Reshaping a nanobody against cobalt-precorrin 5A hydrolase

The surface this nanobody covers on cobalt-precorrin 5A hydrolase from Azospirillaceae is mainly one face of a helix and the loop that follows it. It is a largely polar patch, with several aspartates, asparagines and arginines.

The target sequence, possibly one domain of the protein, is: MVGRPLIAGIGCRRGTSLAALSSALNDALANADRTRVDLTALASWTGKGDEPGLLALAEGWGLPLHLLDSDALTAQPVSQPSAAVTTLTGLPSVAEAAARATAGPNARPLLPRHVVGGVVVALVEGT

The starting nanobody sequence is: QVQLQESGGGLVQAGGSLRLSCAASGNPRLLNTMGWYRQAPGKEREFVAAILSSGRTVYADSVKGRFTISRDNAKNTVYLQMNSLKPEDTAVYYCASIKYDYWGQGTQVTVSS

Folding the sequences together gives this model.
């Protein structure tokens, strides 16, 4: 029996360390009563495609990393748009939007926006 | 409302062990997902371990295999068994009711080389 996919959307500043990303992701998972083994993928914006910490997180956790472009992100119906994220990227709520785009239509947010140490995590469940 | 009190910290040589305890009181509905965090001098507080309402456990990579979180619901107490301690584990350790943002005062753990 394959469970529903759980996607973690990640927003972070340039240069964010693997340690900071891992700590934020574990904290978000615990807040949603989930663990690392529940995750099926990570998601973020294409502008983060060369971030060493994010790439190392995906590799170390054995997860595919889906990078969504601006069009895919702006198409998503996010729960809590962020003015600060919008100002920095021109896009509302990168973490939730990336997770929803990856999870597919009818995705259900378990944790739409969780911020720890400057890292934004969203946890979204697909069908 | 909950109150959390950590104990069991101290000074230990590298390779040694300590067991931290977190005695919890108050509304049991607020004590379902519990965790341990730590903060070393000059660093941000970081996640160490959690025990979910289901009993499933989560660990930071830096402690996995060395630390074990557990709880005794009859005593409303959460434990962190810390084995194979390293100087890098030196920090103030905090117990938390994760989903409701309740925190203890912290207990110091110092691991000497």
């Amino acid at each position: 029996m394959v469970g529903r996919p759980l996607i973690a959307g990640i927003g972070c500043r340039r240069g964010t360390s693997l340690a900071a990303l891992s700590s934020a992701l574990n904290d978000a998972l615990a807040n949603a009563d989930r663990t690392r083994v529940d995750l099926t993928a990570l998601a973020s914006w294409t502008g983060k495609g060369d971030e060493p910490g994010l790439l190392a997180l995906a590799e170390g956790w054995g997860l595919p990393l889906h990078l969504l472009d601006s069009d895919a992100l702006t198409a998503q119906p996010v729960s809590q748009p962020s003015a600060a994220v919008t100002t920095l990227t021109g896009l509302p709520s990168v973490a939730e939007a990336a997770a929803r785009a990856t999870a597919g239509p009818n995705a259900r947010p378990l944790l739409p926006r969780h911020v720890v140490g400057g890292v934004v995590v969203a946890l979204v469940e697909g069908t | 409302q909950v109150q959390l009190q950590e104990s069991g910290g101290g000074l230990v040589q590298a390779g040694g062990s300590l067991r931290l305890s977190c005695a919890a009181s108050g509304n049991p509905r607020l004590l379902n997902t519990m965790g341990w965090y730590r903060q070393a001098p000059g660093k941000e507080r970081e996640f160490v371990a959690a025990i979910l309402s289901s009993g499933r456990t989560v660990y930071a990579d830096s402690v996995k295999g060395r630390f074990t979180i557990s709880r005794d619901n009859a005593k409303n107490t959460v434990y962190l068994q810390m084995n194979s301690l390293k100087p890098e584990d030196t920090a103030v350790y905090y117990c938390a009711s994760i989903k409701y943002d309740y925190w203890g005062q912290g207990t110091q753990v110092t691991v000497s080389s």

All structures and binding effects here come from prediction and are presumably reasonable guesses, but none is measured. Numbering runs sequentially along each chain and follows no antibody scheme.

At the start, the binder's framework residues Tyr37 and Phe47 lie against the target helix, while its Asp61 pairs with target Arg36. The binder's three variable loops, CDR1 to CDR3, meet the end of the helix and the target loop beyond. Each round applies one or two swaps to the running best, initially the starting design, and compares the two.

Round 1. What happens with K99I, in the binder's CDR3?

Result: The swap is predicted to diminish binding sharply. Binder Lys99 rests against target Asn31 and forms a salt bridge with target Asp33. Isoleucine has no charge to offer the aspartate, which probably explains why the variant finds no reliable binding position. The starting design stays.

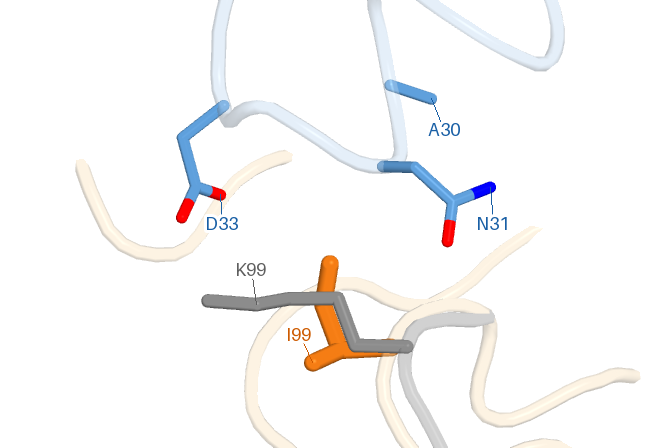
K99I is overlaid on the earlier pose near target Asn31 and Asp33, with the old side chain gray, the new one orange and target residues blue. In every panel, a dashed line is a polar contact in that particular model; a bond that most other predictions lack is treated as absent in the text.

Round 2. How does V58Q in CDR2 fare together with K99L in CDR3?

Result: The pair ranks far lower and is dropped. Binder Val58 touches target Thr35, and glutamine makes that position polar, while leucine removes the charge facing target Asp33. The complex becomes uncertain. The lost salt bridge could be enough, so V58Q cannot be judged separately.

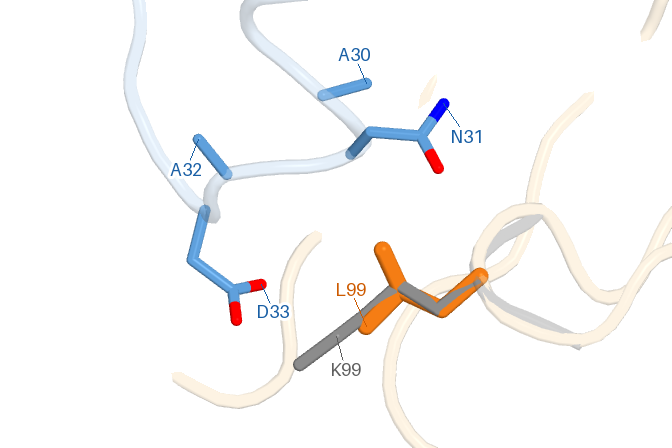
K99L is overlaid on the earlier pose beside target Asn31 and Asp33.

Round 3. What comes of Y59R in CDR2 with I98L in CDR3?

Result: This variant underperforms badly in silico and is set aside. Binder Tyr59 only grazes target Asn26, whereas binder Ile98 sits against target Ala30 and Asn31. Leucine's different branching may spoil that fit, or arginine's charge may be unwelcome. With no dependable placement, the causes cannot be separated.

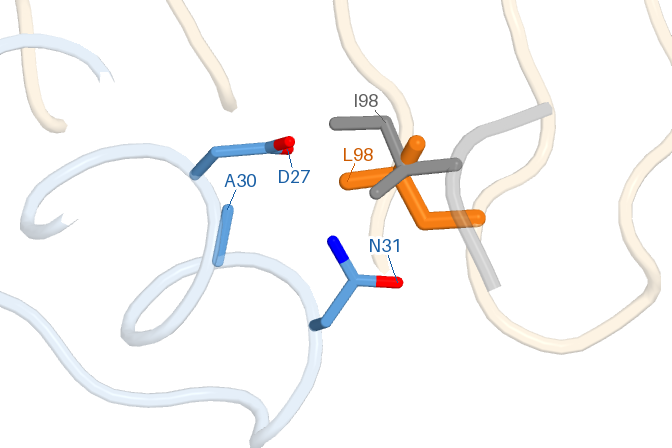
I98L is shown with target Asp27, Ala30 and Asn31.

Round 4. What do L52I and R56K, both in CDR2, do together?

Result: The pair is expected to enhance affinity and becomes the running best. Binder Ile52 covers target Ala30, Asp33 and Arg34, as leucine did. Binder Lys56 keeps the contact with target Thr35 but lacks arginine's salt bridge to target Asp38. Meanwhile, binder Ser53 gains a backbone hydrogen bond to target Asp33. The loop may settle more snugly, though neither swap can take the credit alone.

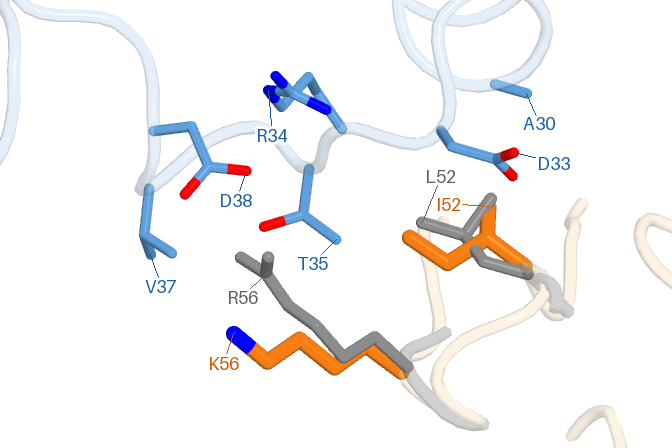
L52I and R56K appear with target Ala30, Asp33, Arg34, Thr35 and Asp38.

Round 5. How do I52T and S53R play out in CDR2?

Result: The combination is computed to be strongly unfavorable and is not kept. Threonine shrinks the binder's nonpolar cover over target Ala30, Asp33 and Arg34. Arginine adds bulk where binder Ser53 hydrogen-bonds to target Asp33. Opposite charges might attract, but only if the side chain fits. Either swap could explain why no trustworthy complex emerges.

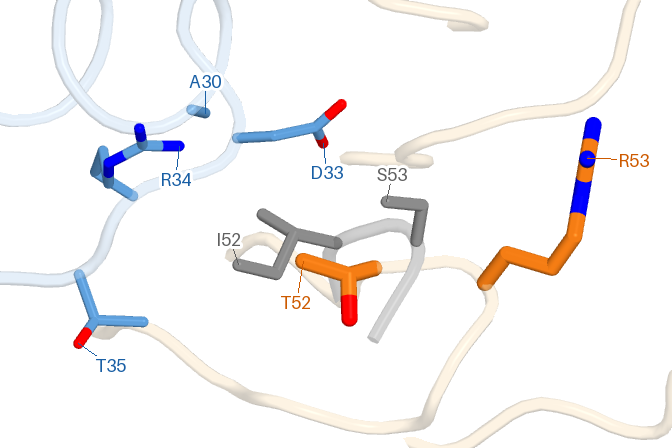
I52T and S53R are overlaid on the earlier pose near target Ala30, Asp33 and Arg34.

Round 6. What about I52V on its own?

Result: It ranks much lower, so the binder keeps Ile52. Valine is also nonpolar and branches at the same carbon, but it is one carbon smaller. It may fail to fill the space against target Ala30, Asp33 and Arg34, and the binder's placement becomes doubtful.

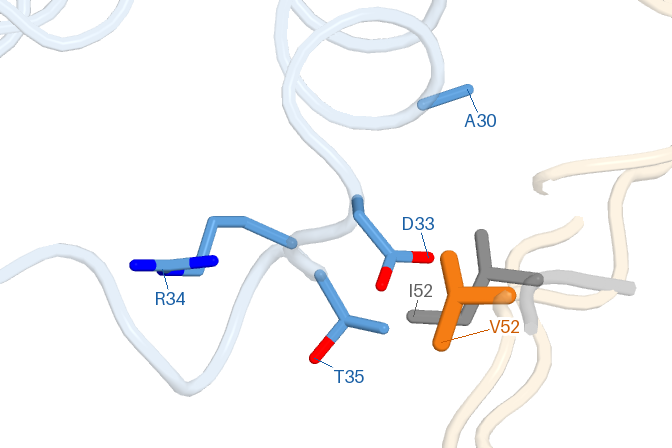
I52V is drawn beside target Ala30, Asp33, Arg34 and Thr35.

Round 7. What is the effect of S53A in CDR2?

Result: The swap is predicted to boost binding and is carried forward. Binder Ser53 makes both a side-chain and a backbone hydrogen bond to target Asp33, and alanine retains only the backbone one. The contacts do not explain the gain, but the hydroxyl appears dispensable.

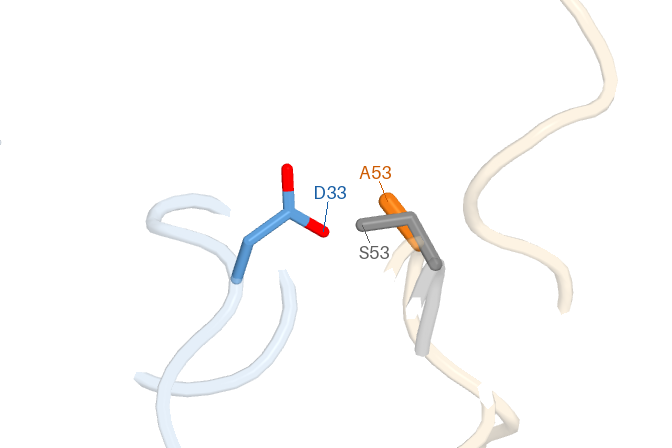
S53A is shown next to target Asp33.

Round 8. How does T33P, in CDR1, compare?

Result: It is expected to reduce affinity greatly and is discarded. Binder Thr33 hydrogen-bonds to target Asp33, which happens to share its number. Proline has neither a hydroxyl nor a backbone NH to donate, and it constrains the loop. Either feature could account for the lack of a convincing complex.

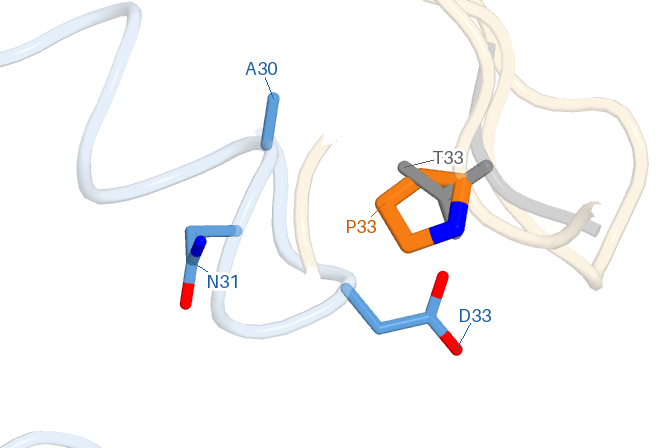
T33P appears with target Ala30, Asn31 and Asp33.

Round 9. What follows from I98K in CDR3?

Result: The variant underperforms by a wide margin in silico, and binder Ile98 remains. A compact nonpolar contact with target Ala30 and Asn31 gives way to a long, charged chain, and no reliable arrangement is found. Lysine may pack poorly here or be costly to shield from water.

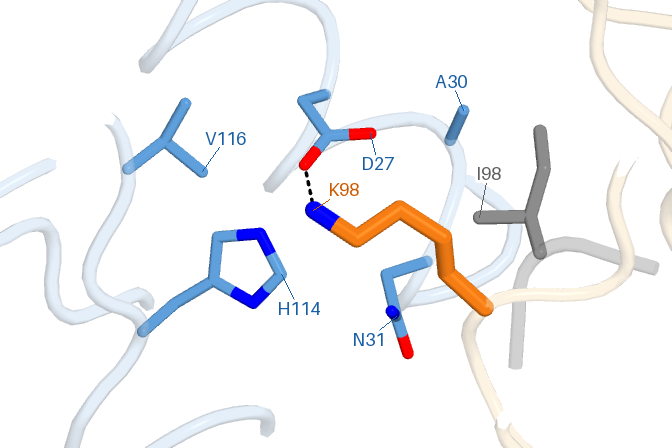
I98K is drawn with target Asp27, Ala30, Asn31, His114 and Val116.

Round 10. What does T33D do in CDR1?

Result: The swap is computed to be highly unfavorable and is rejected. It replaces the binder's hydrogen-bond partner for target Asp33 with a second negative charge. Repulsion probably compounds the loss of the bond, leaving the docking uncertain.

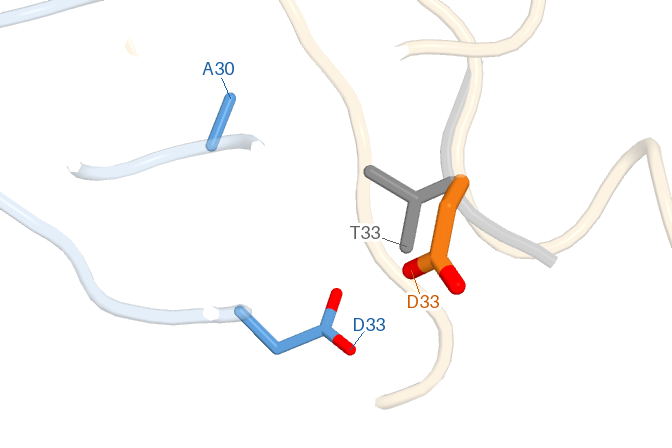
T33D is overlaid on the earlier pose beside target Ala30 and Asp33.

Round 11. How does K99F fare in CDR3?

Result: A steep drop in binding is predicted, so binder Lys99 stays. An aromatic ring could in principle lie against target Asn31, but it cannot form the salt bridge to target Asp33. As with isoleucine, the missing charge is the likeliest reason that no clear complex appears.

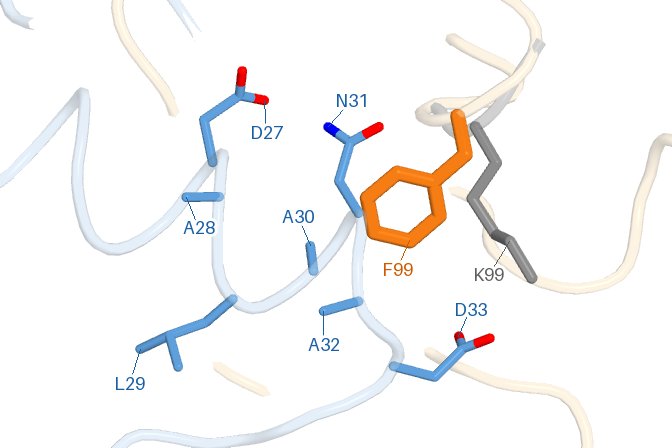
K99F is overlaid on the earlier pose near target Ala30, Asn31 and Asp33.

Round 12. What happens with T33G in CDR1?

Result: It ranks far lower and is left behind. Glycine adds neither bulk nor charge, yet the binder still loses its defined position. This suggests that threonine itself contributes, through its hydrogen bond to target Asp33 or by steadying the loop.

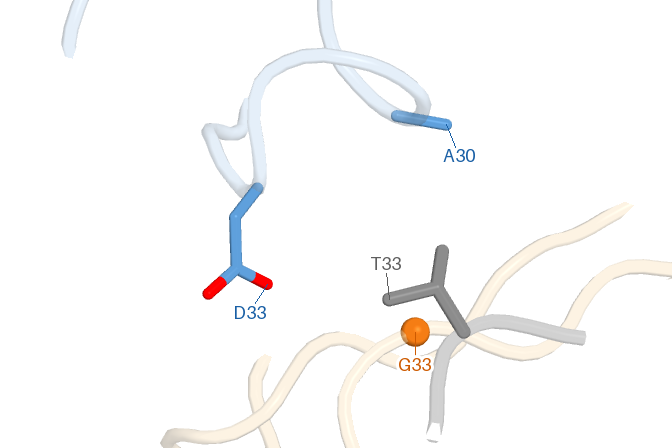
T33G is shown with target Ala30 and Asp33.

Round 13. And T33Y, at the same position?

Result: Affinity is expected to be much reduced, and the binder retains Thr33. Tyrosine has a hydroxyl too, but carries it at the far end of a large ring. It probably cannot reproduce threonine's short-range bond to target Asp33, and the modelled complex is unreliable.

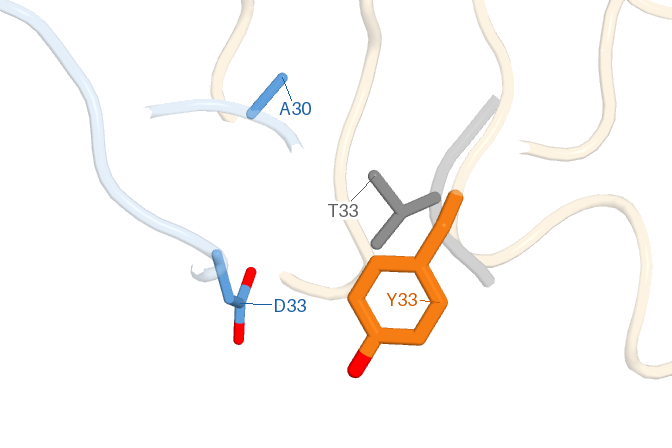
T33Y is drawn next to target Ala30 and Asp33.

Round 14. What comes of I52F in CDR2?

Result: The variant heavily underperforms in silico and is not adopted. Phenylalanine stays nonpolar but brings a rigid ring to where binder Ile52 meets target Ala30, Asp33 and Arg34. No secure fit is found. Taken with valine, this points to a narrow size range around leucine and isoleucine.

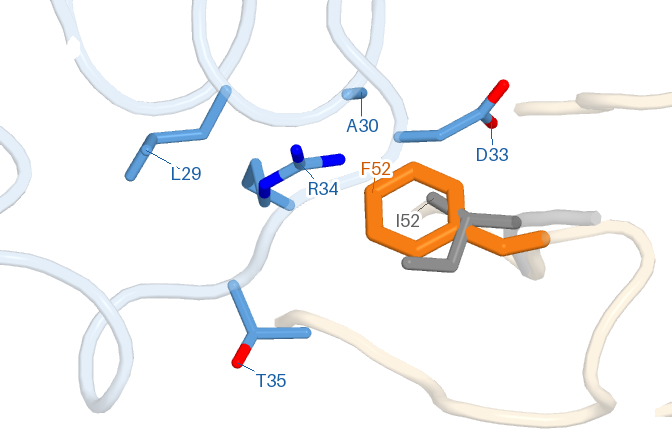
I52F is overlaid on the earlier pose near target Ala30, Asp33 and Arg34.

Round 15. How does K99I behave now that the binder carries L52I, R56K and S53A?

Result: Again it ranks far lower and is dropped. Without binder Lys99 to touch target Asn31 and pair with target Asp33, the placement is once more uncertain. The CDR2 swaps apparently cannot compensate for the missing salt bridge.

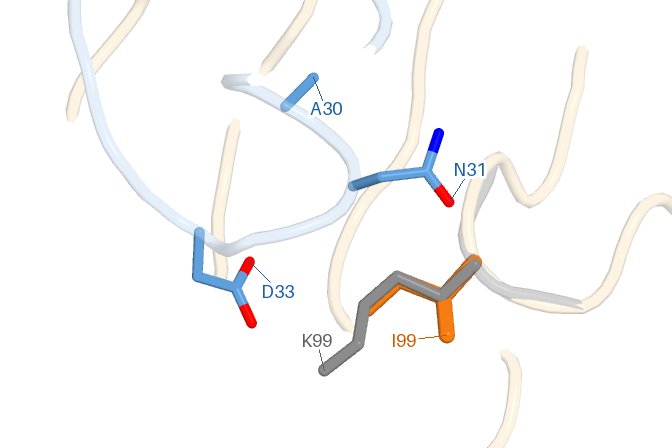
K99I is overlaid on the earlier pose with target Ala30, Asn31 and Asp33.

Round 16. What do T33Q in CDR1 and A53V in CDR2 do together?

Result: The pair is predicted to diminish binding severely, and neither swap is kept. Both binder positions hydrogen-bond to target Asp33 in the running best. Glutamine may be too long to copy threonine's bond, and valine may crowd the backbone bond of Ala53. No credible complex remains to show which matters.

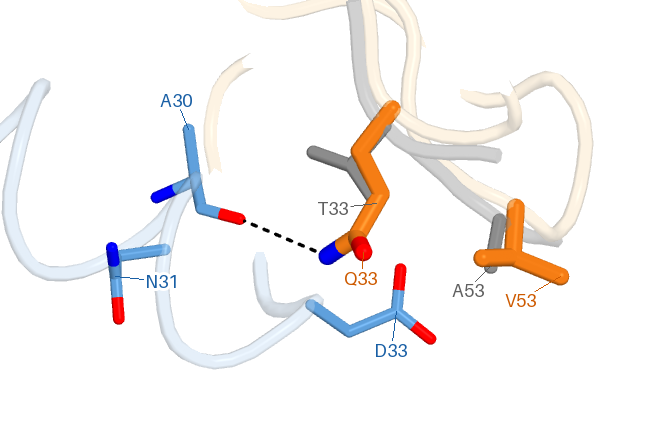
T33Q and A53V appear with target Ala30, Asn31 and Asp33.

Round 17. What is the effect of V58I in CDR2?

Result: The variant outperforms the running best in silico and replaces it. Binder Val58 touches target Asn26 and Thr35 at this stage. Isoleucine keeps both contacts and also reaches target Leu29 and Ala30. Its extra carbon probably fills a nonpolar gap between the helix and the loop.

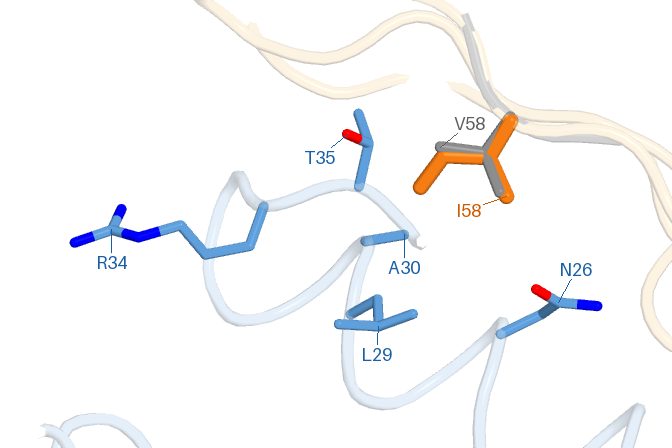
V58I is shown with target Asn26, Leu29, Ala30 and Thr35.

The best design overall carries L52I, S53A, R56K and V58I, all in CDR2. It ranks far higher than the start, and its interface is predicted with confidence.

Its sequence is: QVQLQESGGGLVQAGGSLRLSCAASGNPRLLNTMGWYRQAPGKEREFVAAIIASGKTIYADSVKGRFTISRDNAKNTVYLQMNSLKPEDTAVYYCASIKYDYWGQGTQVTVSS

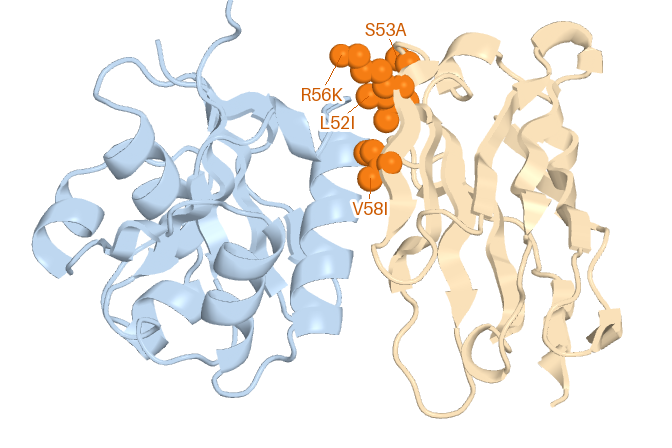
The whole final complex shows the target in pale blue, the binder in pale orange and the side chains that differ from the start as orange spheres.

The predictions favor a binder that surrounds target Asp33 with well-placed partners: a short hydroxyl side chain at Thr33, a positive charge at Lys99 and a backbone hydrogen bond from a small residue, Ala53. Around target Ala30, they favor medium-sized nonpolar side chains, with isoleucine at binder positions 52, 58 and 98. Binder Lys56 serves against target Thr35, and a salt bridge to target Asp38 appears optional.

The binder's framework completes the modelled interface, with Tyr37 bonding to target Asp27, Phe47 lying on target Ser23, Asn26 and Asp27, and Asp61 pairing with target Arg36. These positions are never varied, so their tolerance is unknown.

In the binder, the predictions argue against a nonpolar residue at 99, lysine at 98, valine or phenylalanine at 52, and proline, aspartate, glycine or tyrosine at 33. Residues larger than alanine or serine at 53 are also suspect, though they appear only alongside other swaps.